A lone leucine sits among the glutamates of a helix in the mosquito protein AGAP007650-PA, offering a hydrophobic foothold on an acidic surface. That helix, with nearby strands and loops, forms our site, and the binder is a nanobody. All structures and effects on binding described here come from computational prediction, not from laboratory measurement.

Target: MVLKASDEGKMMESNGFHTVGIGSSARKALLSALEDKRLVVGLASAVRSLAANPELYNFCFLAPFDDHGESGSHMQEVLLEAFCLEHDIYIIRVDSADKLSRLVQSPVVASCALVRKLPPKMLRRMSSAFRRSESILIEHCELYWDEPHKPVIKLPEK

Starting nanobody: QVQLQESGGGLEQPGGSLRLSCATSGVTVPIYTMGWYRQAPGKQRELVATFFDSGTIYYADFVEGRFTISRDNAKNTVYLQMNGLRPEDTAVYYCHARTAAPRPSDGRSYWGQGTQVTVSS

Modelled complex:
Amino acid sequence: MVLKASDEGKMMESNGFHTVGIGSSARKALLSALEDKRLVVGLASAVRSLAANPELYNFCFLAPFDDHGESGSHMQEVLLEAFCLEHDIYIIRVDSADKLSRLVQSPVVASCALVRKLPPKMLRRMSSAFRRSESILIEHCELYWDEPHKPVIKLPEK
Amino acid sequence: QVQLQESGGGLEQPGGSLRLSCATSGVTVPIYTMGWYRQAPGKQRELVATFFDSGTIYYADFVEGRFTISRDNAKNTVYLQMNGLRPEDTAVYYCHARTAAPRPSDGRSYWGQGTQVTVSS
């Protein structure tokens, strides 16, 4: 006999258990954080913010850099990743800096967007759909936690 | 320490069915995920399906609705019902569990020894 997890889990996993659902969840998290002014955009700004107050953040969206990137961006990326690991901040790798920049309304191409946590009281007031989208992002990161090759999620255009 | 015991592998014809079982023992902390990976000769190990403690279930795209992961209400056994078997499903199937931890980096992964599934006419 096969035992089912739950009605909610079955419907969700049957259709959207791969990258399609993750991209929509990433969009929701980024747009909510933009509206609430909870974003730090840009690699250098993110590194400074993590060095000062790492406990304030829960997600770091990281897009690929160009192969001919400027000096120091590789070192800042390594430092950013080290801070995130040290402080239990989930790194969500996304497919395009251009898409990320459009979603966060950055006038310049940004490869990084750091997301500040909502206070617990405010998080409880968010919709169940919002909380589910954050849970999906966390489950995605945890699913691949031990994998040496991390997946890159496909962001929606808008 | 966590131990995983798999059973149910074997030889099947294309279109056939198998049911894999994985029993967990030695659990001292809650299990966060439990599920199945597979590895065919010459290929990298790949995720097939996993069950989160939240009730969320993940299936890899290649499953295409043919496999179903489930668990006993006692929560120490996870099953993989495999229907519509194809020759490309031939692999060693591994049970995998990851423990819950306050920090993600403190969670631990445990693997079974694997069970062979062979699909040939």

Residues are numbered sequentially along each chain, not by an antibody scheme. Mutations are always in the binder.

## Design 1: position 32

We begin with arginine in place of Tyr32, a CDR1 residue resting against target Glu142. The takeaway is that predicted binding improves, making this the running best. Arg32 keeps the contact and adds a salt bridge as the pose shifts, so complementary charge probably helps.

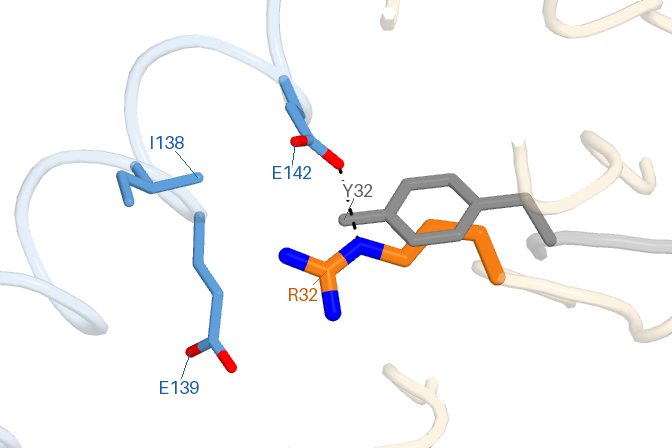
Arginine (orange) in place of Tyr32 (gray), with target Ile138, Glu139 and Glu142 (blue). In every panel, a dashed line is a polar contact in that particular model; only those that persist from model to model count as bonds in the text.

## Design 2: positions 32, 57 and 104

Glutamate replaces Arg32, the partner of target Glu142; threonine replaces Ile57, which touches target Met12; and arginine replaces Pro104, nestled against target Asp88, Tyr90 and Trp145. As for binding, it is predicted to be far looser. No reliable pose emerges. Repulsion from Glu142 is plausible, but the three effects cannot be separated.

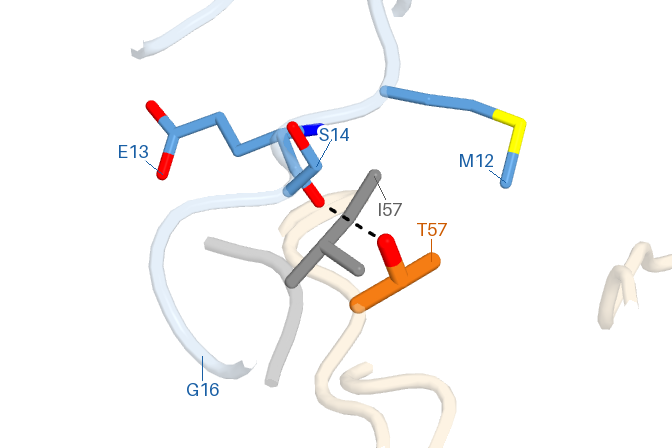
Threonine in place of Ile57, near target Met12, Glu13 and Ser14.

## Design 3: position 56

Next comes isoleucine in place of Thr56, which hydrogen-bonds from CDR2 to target Glu139. This leaves the modelled hold far looser than the running best's. The binder shifts and Ile56 meets target Met11, a nonpolar contact that apparently cannot repay the lost bond.

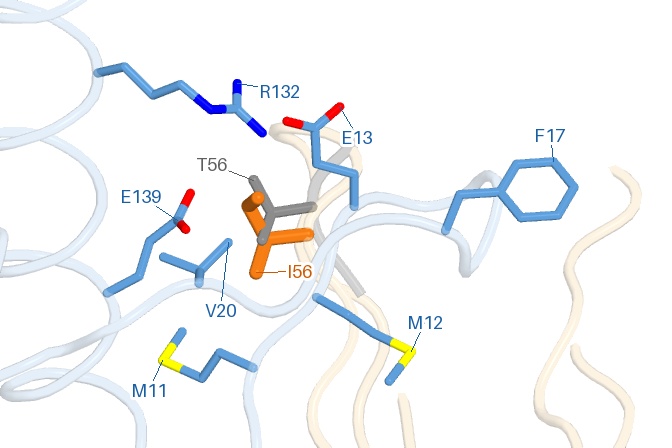
Isoleucine in place of Thr56, near target Met11, Arg132 and Glu139.

## Design 4: position 56

Valine in place of Thr56 keeps the shape but removes the hydroxyl that bonds to target Glu139. Given this mutation, the model expects diminished binding. Val56 also touches target Met11, and the shifted pose brings binder Asp53 near the like-charged Glu139. With size nearly unchanged, the hydroxyl seems to be what matters.

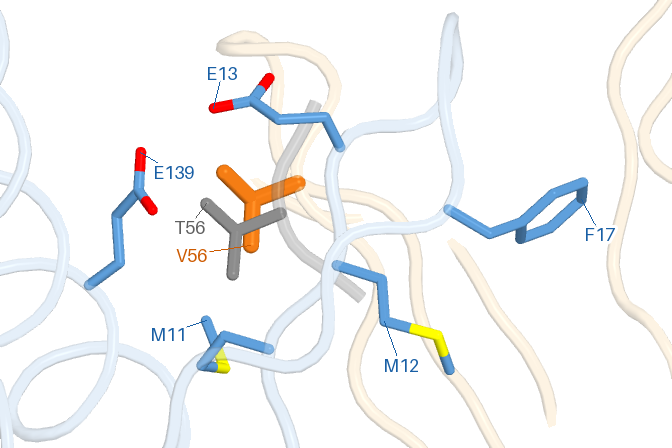
Valine in place of Thr56, near target Met11 and Glu139.

## Design 5: position 52

Tyrosine in place of Phe52 adds a hydroxyl to a CDR2 ring lying on target Glu139 and Leu143. The upshot is that predicted binding deteriorates. The ring trades Leu143 for target His140, binder Thr56 loses its bond to Glu139, and binder Tyr58 leaves target Leu143 and Tyr144. The extra hydroxyl may unsettle a close fit.

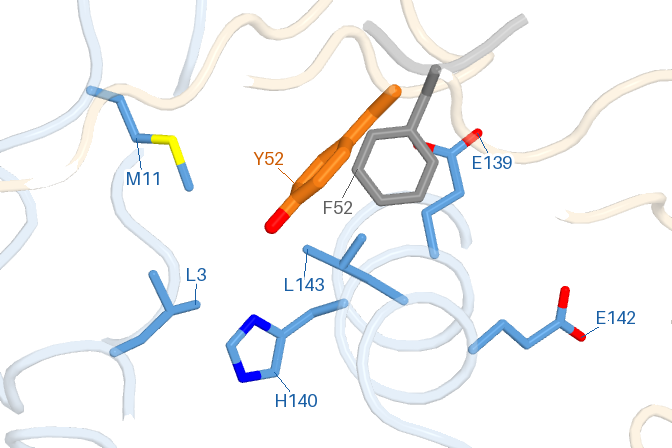
Tyrosine in place of Phe52, near target Glu139, His140 and Leu143.

## Design 6: position 52

Lysine in place of Phe52 puts a positive charge where the ring meets target Glu139 and Leu143. On this binder, it is predicted to loosen binding greatly. The model finds no dependable pose, suggesting that charge cannot substitute for the ring's packing.

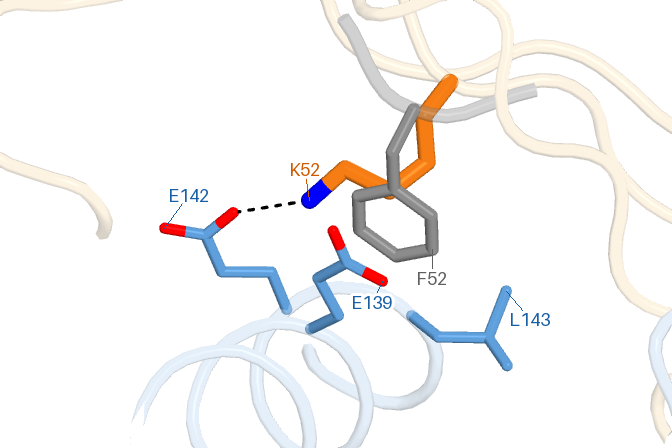
Lysine in place of Phe52, near target Glu139, Glu142 and Leu143.

## Design 7: positions 32, 55 and 59

Prolines replace Arg32, paired with target Glu142, and Gly55, which grazes target Met12 and Ser14. Asparagine replaces Tyr59, which has no consistent partner. These mutations leave the computed hold much looser. There is no trustworthy pose to inspect, though prolines could distort both loops.

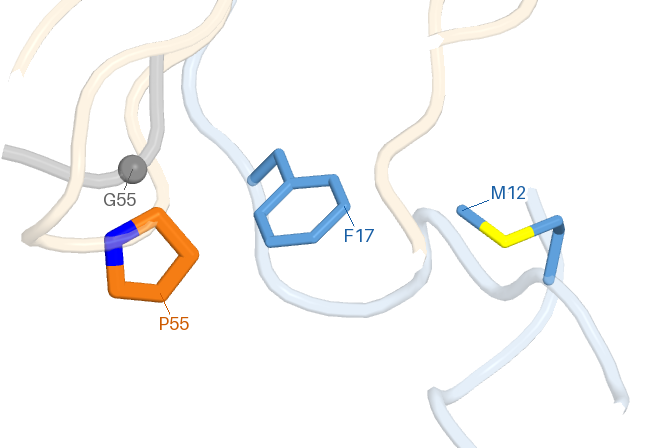
Proline in place of Gly55, near target Met12 and Phe17.

## Design 8: positions 51, 58 and 59

Here we have glutamate in place of Phe51, histidine in place of Tyr58 and aspartate in place of Tyr59. Only Tyr58 steadily engages the target, at Leu143 and Tyr144. Given all three, the model expects greatly diminished binding. His58 still touches Leu143, but in a different pose. Added negative charge may suit this acidic site poorly.

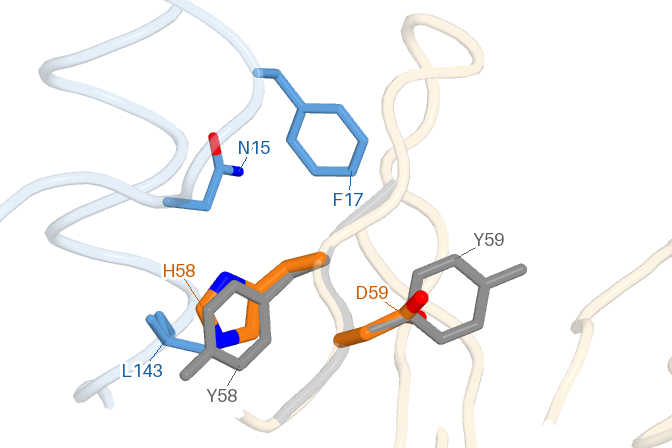
Histidine and aspartate in place of Tyr58 and Tyr59, with the old binder overlaid on the new pose, near target Asn15, Phe17 and Leu143.

## Design 9: positions 32, 58 and 107

Lysine replaces Arg32 opposite target Glu142, phenylalanine replaces Tyr58 against target Leu143 and Tyr144, and alanine replaces Gly107, which makes no lasting contact. The takeaway is that predicted binding holds about steady, so design 1 remains the running best. Lys32 keeps the salt bridge. Phe58 loses the bond to Tyr144 but touches target Gly9, Met11 and Leu143, perhaps an even trade.

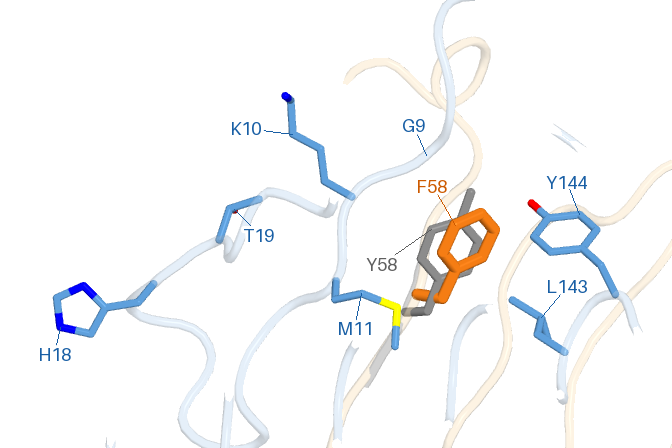
Phenylalanine in place of Tyr58, near target Gly9, Met11, Leu143 and Tyr144.

## Design 10: position 33

Leucine in place of Thr33 enlarges a CDR1 residue with no regular target contact. As for binding, it is predicted to be tighter, and this becomes the running best. Leu33 reaches target Glu142, and the shifted pose lets the binder's framework Tyr37 hydrogen-bond to target Glu147. The longer side chain probably fills unused space.

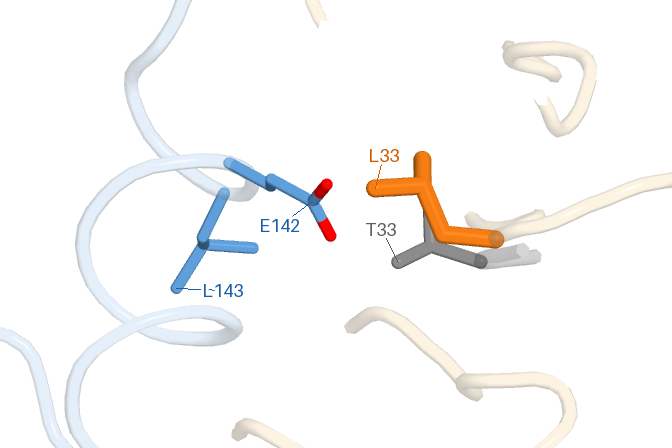
Leucine in place of Thr33, near target Glu142 and Leu143.

## Design 11: position 98

Consider lysine in place of Arg98, a CDR3 residue that lies against target Trp145 and pairs with target Asp146. It leaves the predicted hold about as it was and is not kept. The salt bridge survives, while the Trp145 contact and hydrogen bonds from binder Ser105 and Ser109 disappear. Charge may be the main requirement here.

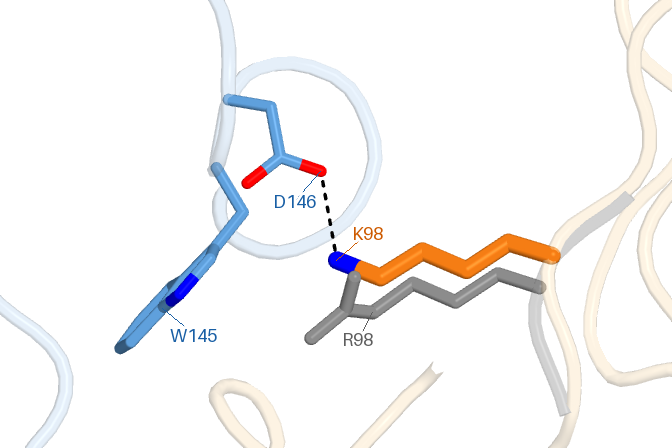
Lysine in place of Arg98, near target Trp145 and Asp146.

## Design 12: positions 33, 56 and 57

Phenylalanine replaces Leu33 on target Glu142; isoleucine replaces Thr56, now bonded to target Arg132 and Glu139; and threonine replaces Ile57, now on target Ser14. With these mutations, the model expects weaker binding. Phe33 adds contact with target Leu143, and Thr57 bonds to the backbone of target Met12. Losing the Thr56 bonds likely outweighs both gains.

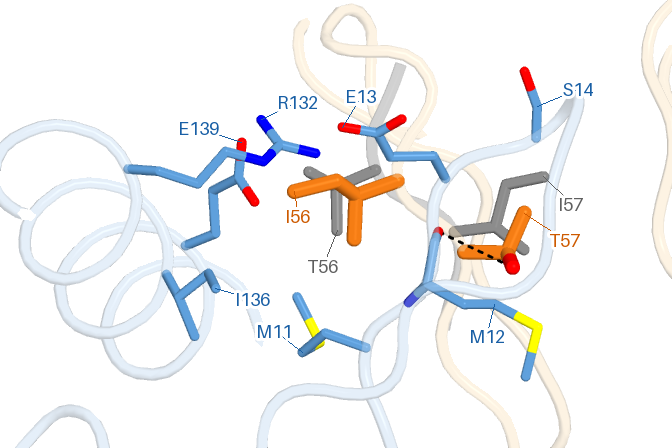
Isoleucine and threonine in place of Thr56 and Ile57, near target Met12, Arg132 and Glu139.

## Design 13: positions 52, 57 and 104

Lysine replaces Phe52, which covers target Glu139 and Leu143. Valines replace Ile57, on target Ser14, and Pro104, on target Asp88, Tyr90 and Trp145. In short, predicted binding deteriorates sharply. Lys52 forms a salt bridge with Glu139, but binder Ser54 and Thr56 lose their bonds to it, and Val104 retains only Trp145. Design 6 makes the lysine a likely contributor.

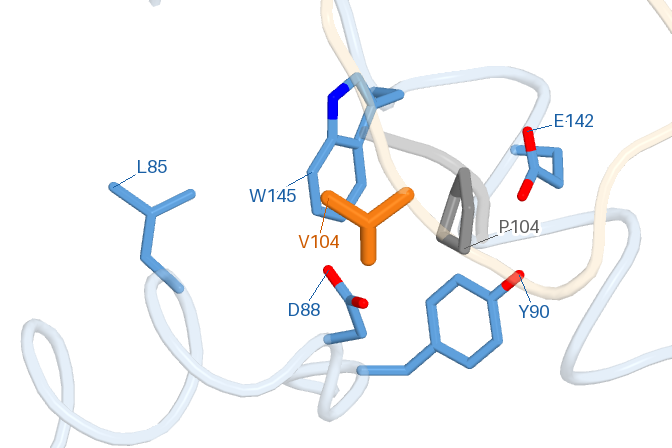
Valine in place of Pro104, near target Asp88, Tyr90 and Trp145.

## Design 14: positions 56, 57 and 107

Leucine replaces Thr56, the partner of target Arg132 and Glu139; threonine replaces Ile57 beside target Ser14; and arginine replaces the unengaged Gly107. This binder is predicted to bind far more loosely. Arg107 bonds to target Tyr90 and Glu142, and Thr57 to target Met12, but Leu56 merely rests on Arg132. The missing hydroxyl is again the suspect.

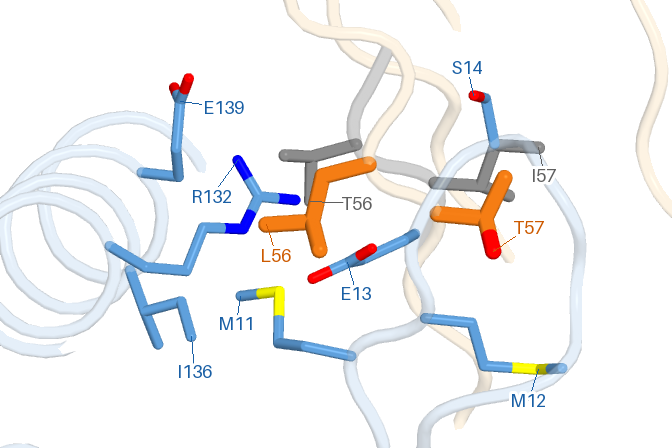
Leucine and threonine in place of Thr56 and Ile57, near target Met12, Arg132 and Glu139.

## Design 15: position 59

Glutamate in place of Tyr59 removes a ring that now lies on target Met12. It leaves the modelled hold essentially unchanged, and design 10 stays the running best. Glu59 only brushes Met12, suggesting that this packing contributes little.

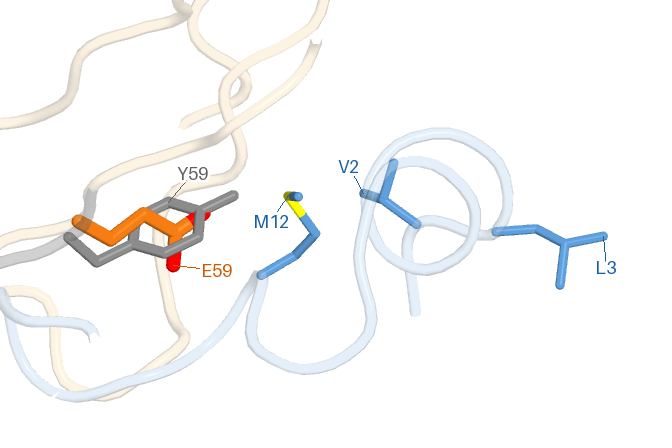
Glutamate in place of Tyr59, near target Val2, Leu3 and Met12.

## Design 16: positions 56, 57 and 107

Isoleucine replaces Thr56, bonded to target Arg132 and Glu139, alongside threonine in place of Ile57, on target Ser14, and arginine in place of the partnerless Gly107. Given this set, the model expects much weaker binding. Arg107 pairs with target Glu142 while binder Arg32 loses that pairing. Thr57 bonds to target Met12, and Ile56 touches only target Met11. New salt bridges apparently cannot make up for Thr56.

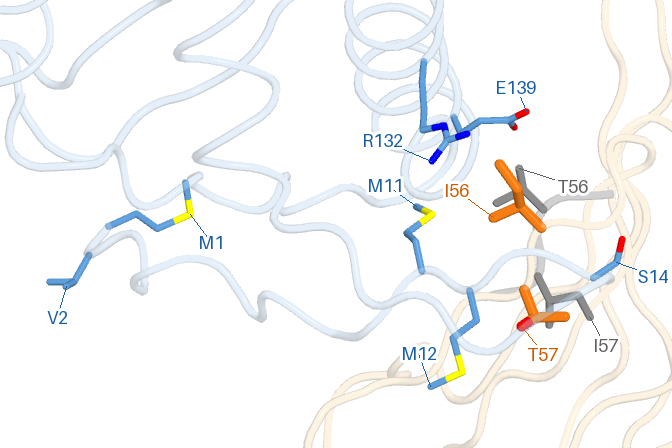
Isoleucine and threonine in place of Thr56 and Ile57, near target Met11, Met12 and Glu139.

## Design 17: positions 33, 58 and 107

Lysine replaces Leu33 on target Glu142, tryptophan replaces Tyr58 on target Leu143, and alanine replaces the unengaged Gly107. The takeaway is that predicted binding improves, and all three are kept.

Lys33 hydrogen-bonds to the backbone of Glu142 and Leu143, near a helix end where exposed carbonyls would suit an amine. Trp58 spans target Gly9, Lys10, Met11 and Leu143, while Ala107 finds no steady partner. Binder Asp61 gains contact with target Glu8, although binder Arg32 and Arg98 lose their salt bridges to target Glu142 and Asp146, respectively. The new contacts plausibly outweigh these losses, but no single mutation can take the credit.

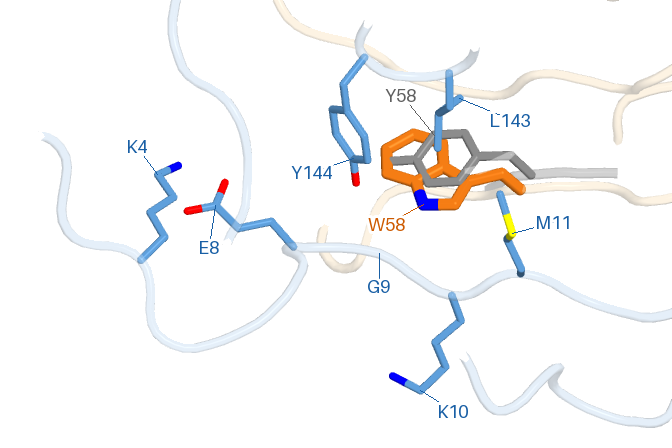
Tryptophan in place of Tyr58, near target Gly9, Lys10, Met11 and Leu143.

## What the target asks of a binder

Design 17 is the overall best, with far better predicted binding than the start. It carries Arg32, Lys33, Trp58 and Ala107.

Final nanobody: QVQLQESGGGLEQPGGSLRLSCATSGVTVPIRKMGWYRQAPGKQRELVATFFDSGTIWYADFVEGRFTISRDNAKNTVYLQMNGLRPEDTAVYYCHARTAAPRPSDARSYWGQGTQVTVSS

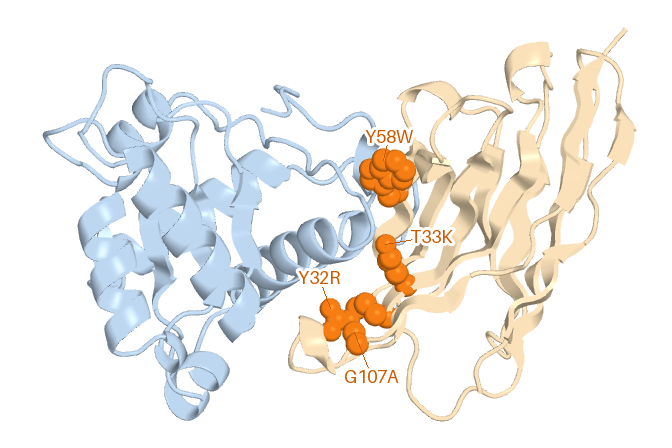
The final complex, with the target pale blue, the binder pale orange and the mutated side chains as orange spheres.

The predictions favor an interface centered on CDR2: phenylalanine at binder position 52 over target Leu143, threonine at 56 bonding to target Glu139 and Arg132, and a broad aromatic ring at 58 reaching the neighboring strand. In CDR1, they favor a positive residue at 32 and a long side chain at 33 that reaches target Glu142. In CDR3, either arginine or lysine serves at 98, and the best design keeps Pro104 against target Tyr90 and Trp145, though that proline is never changed alone.

They disfavor nonpolar replacements for Thr56 and either tyrosine or lysine at 52. Less certainly, they disfavor new prolines at 32 and 55 and acids at 32 and 51. Even on this acidic surface, extra salt bridges do not rescue predicted binding once Phe52 or Thr56 is lost.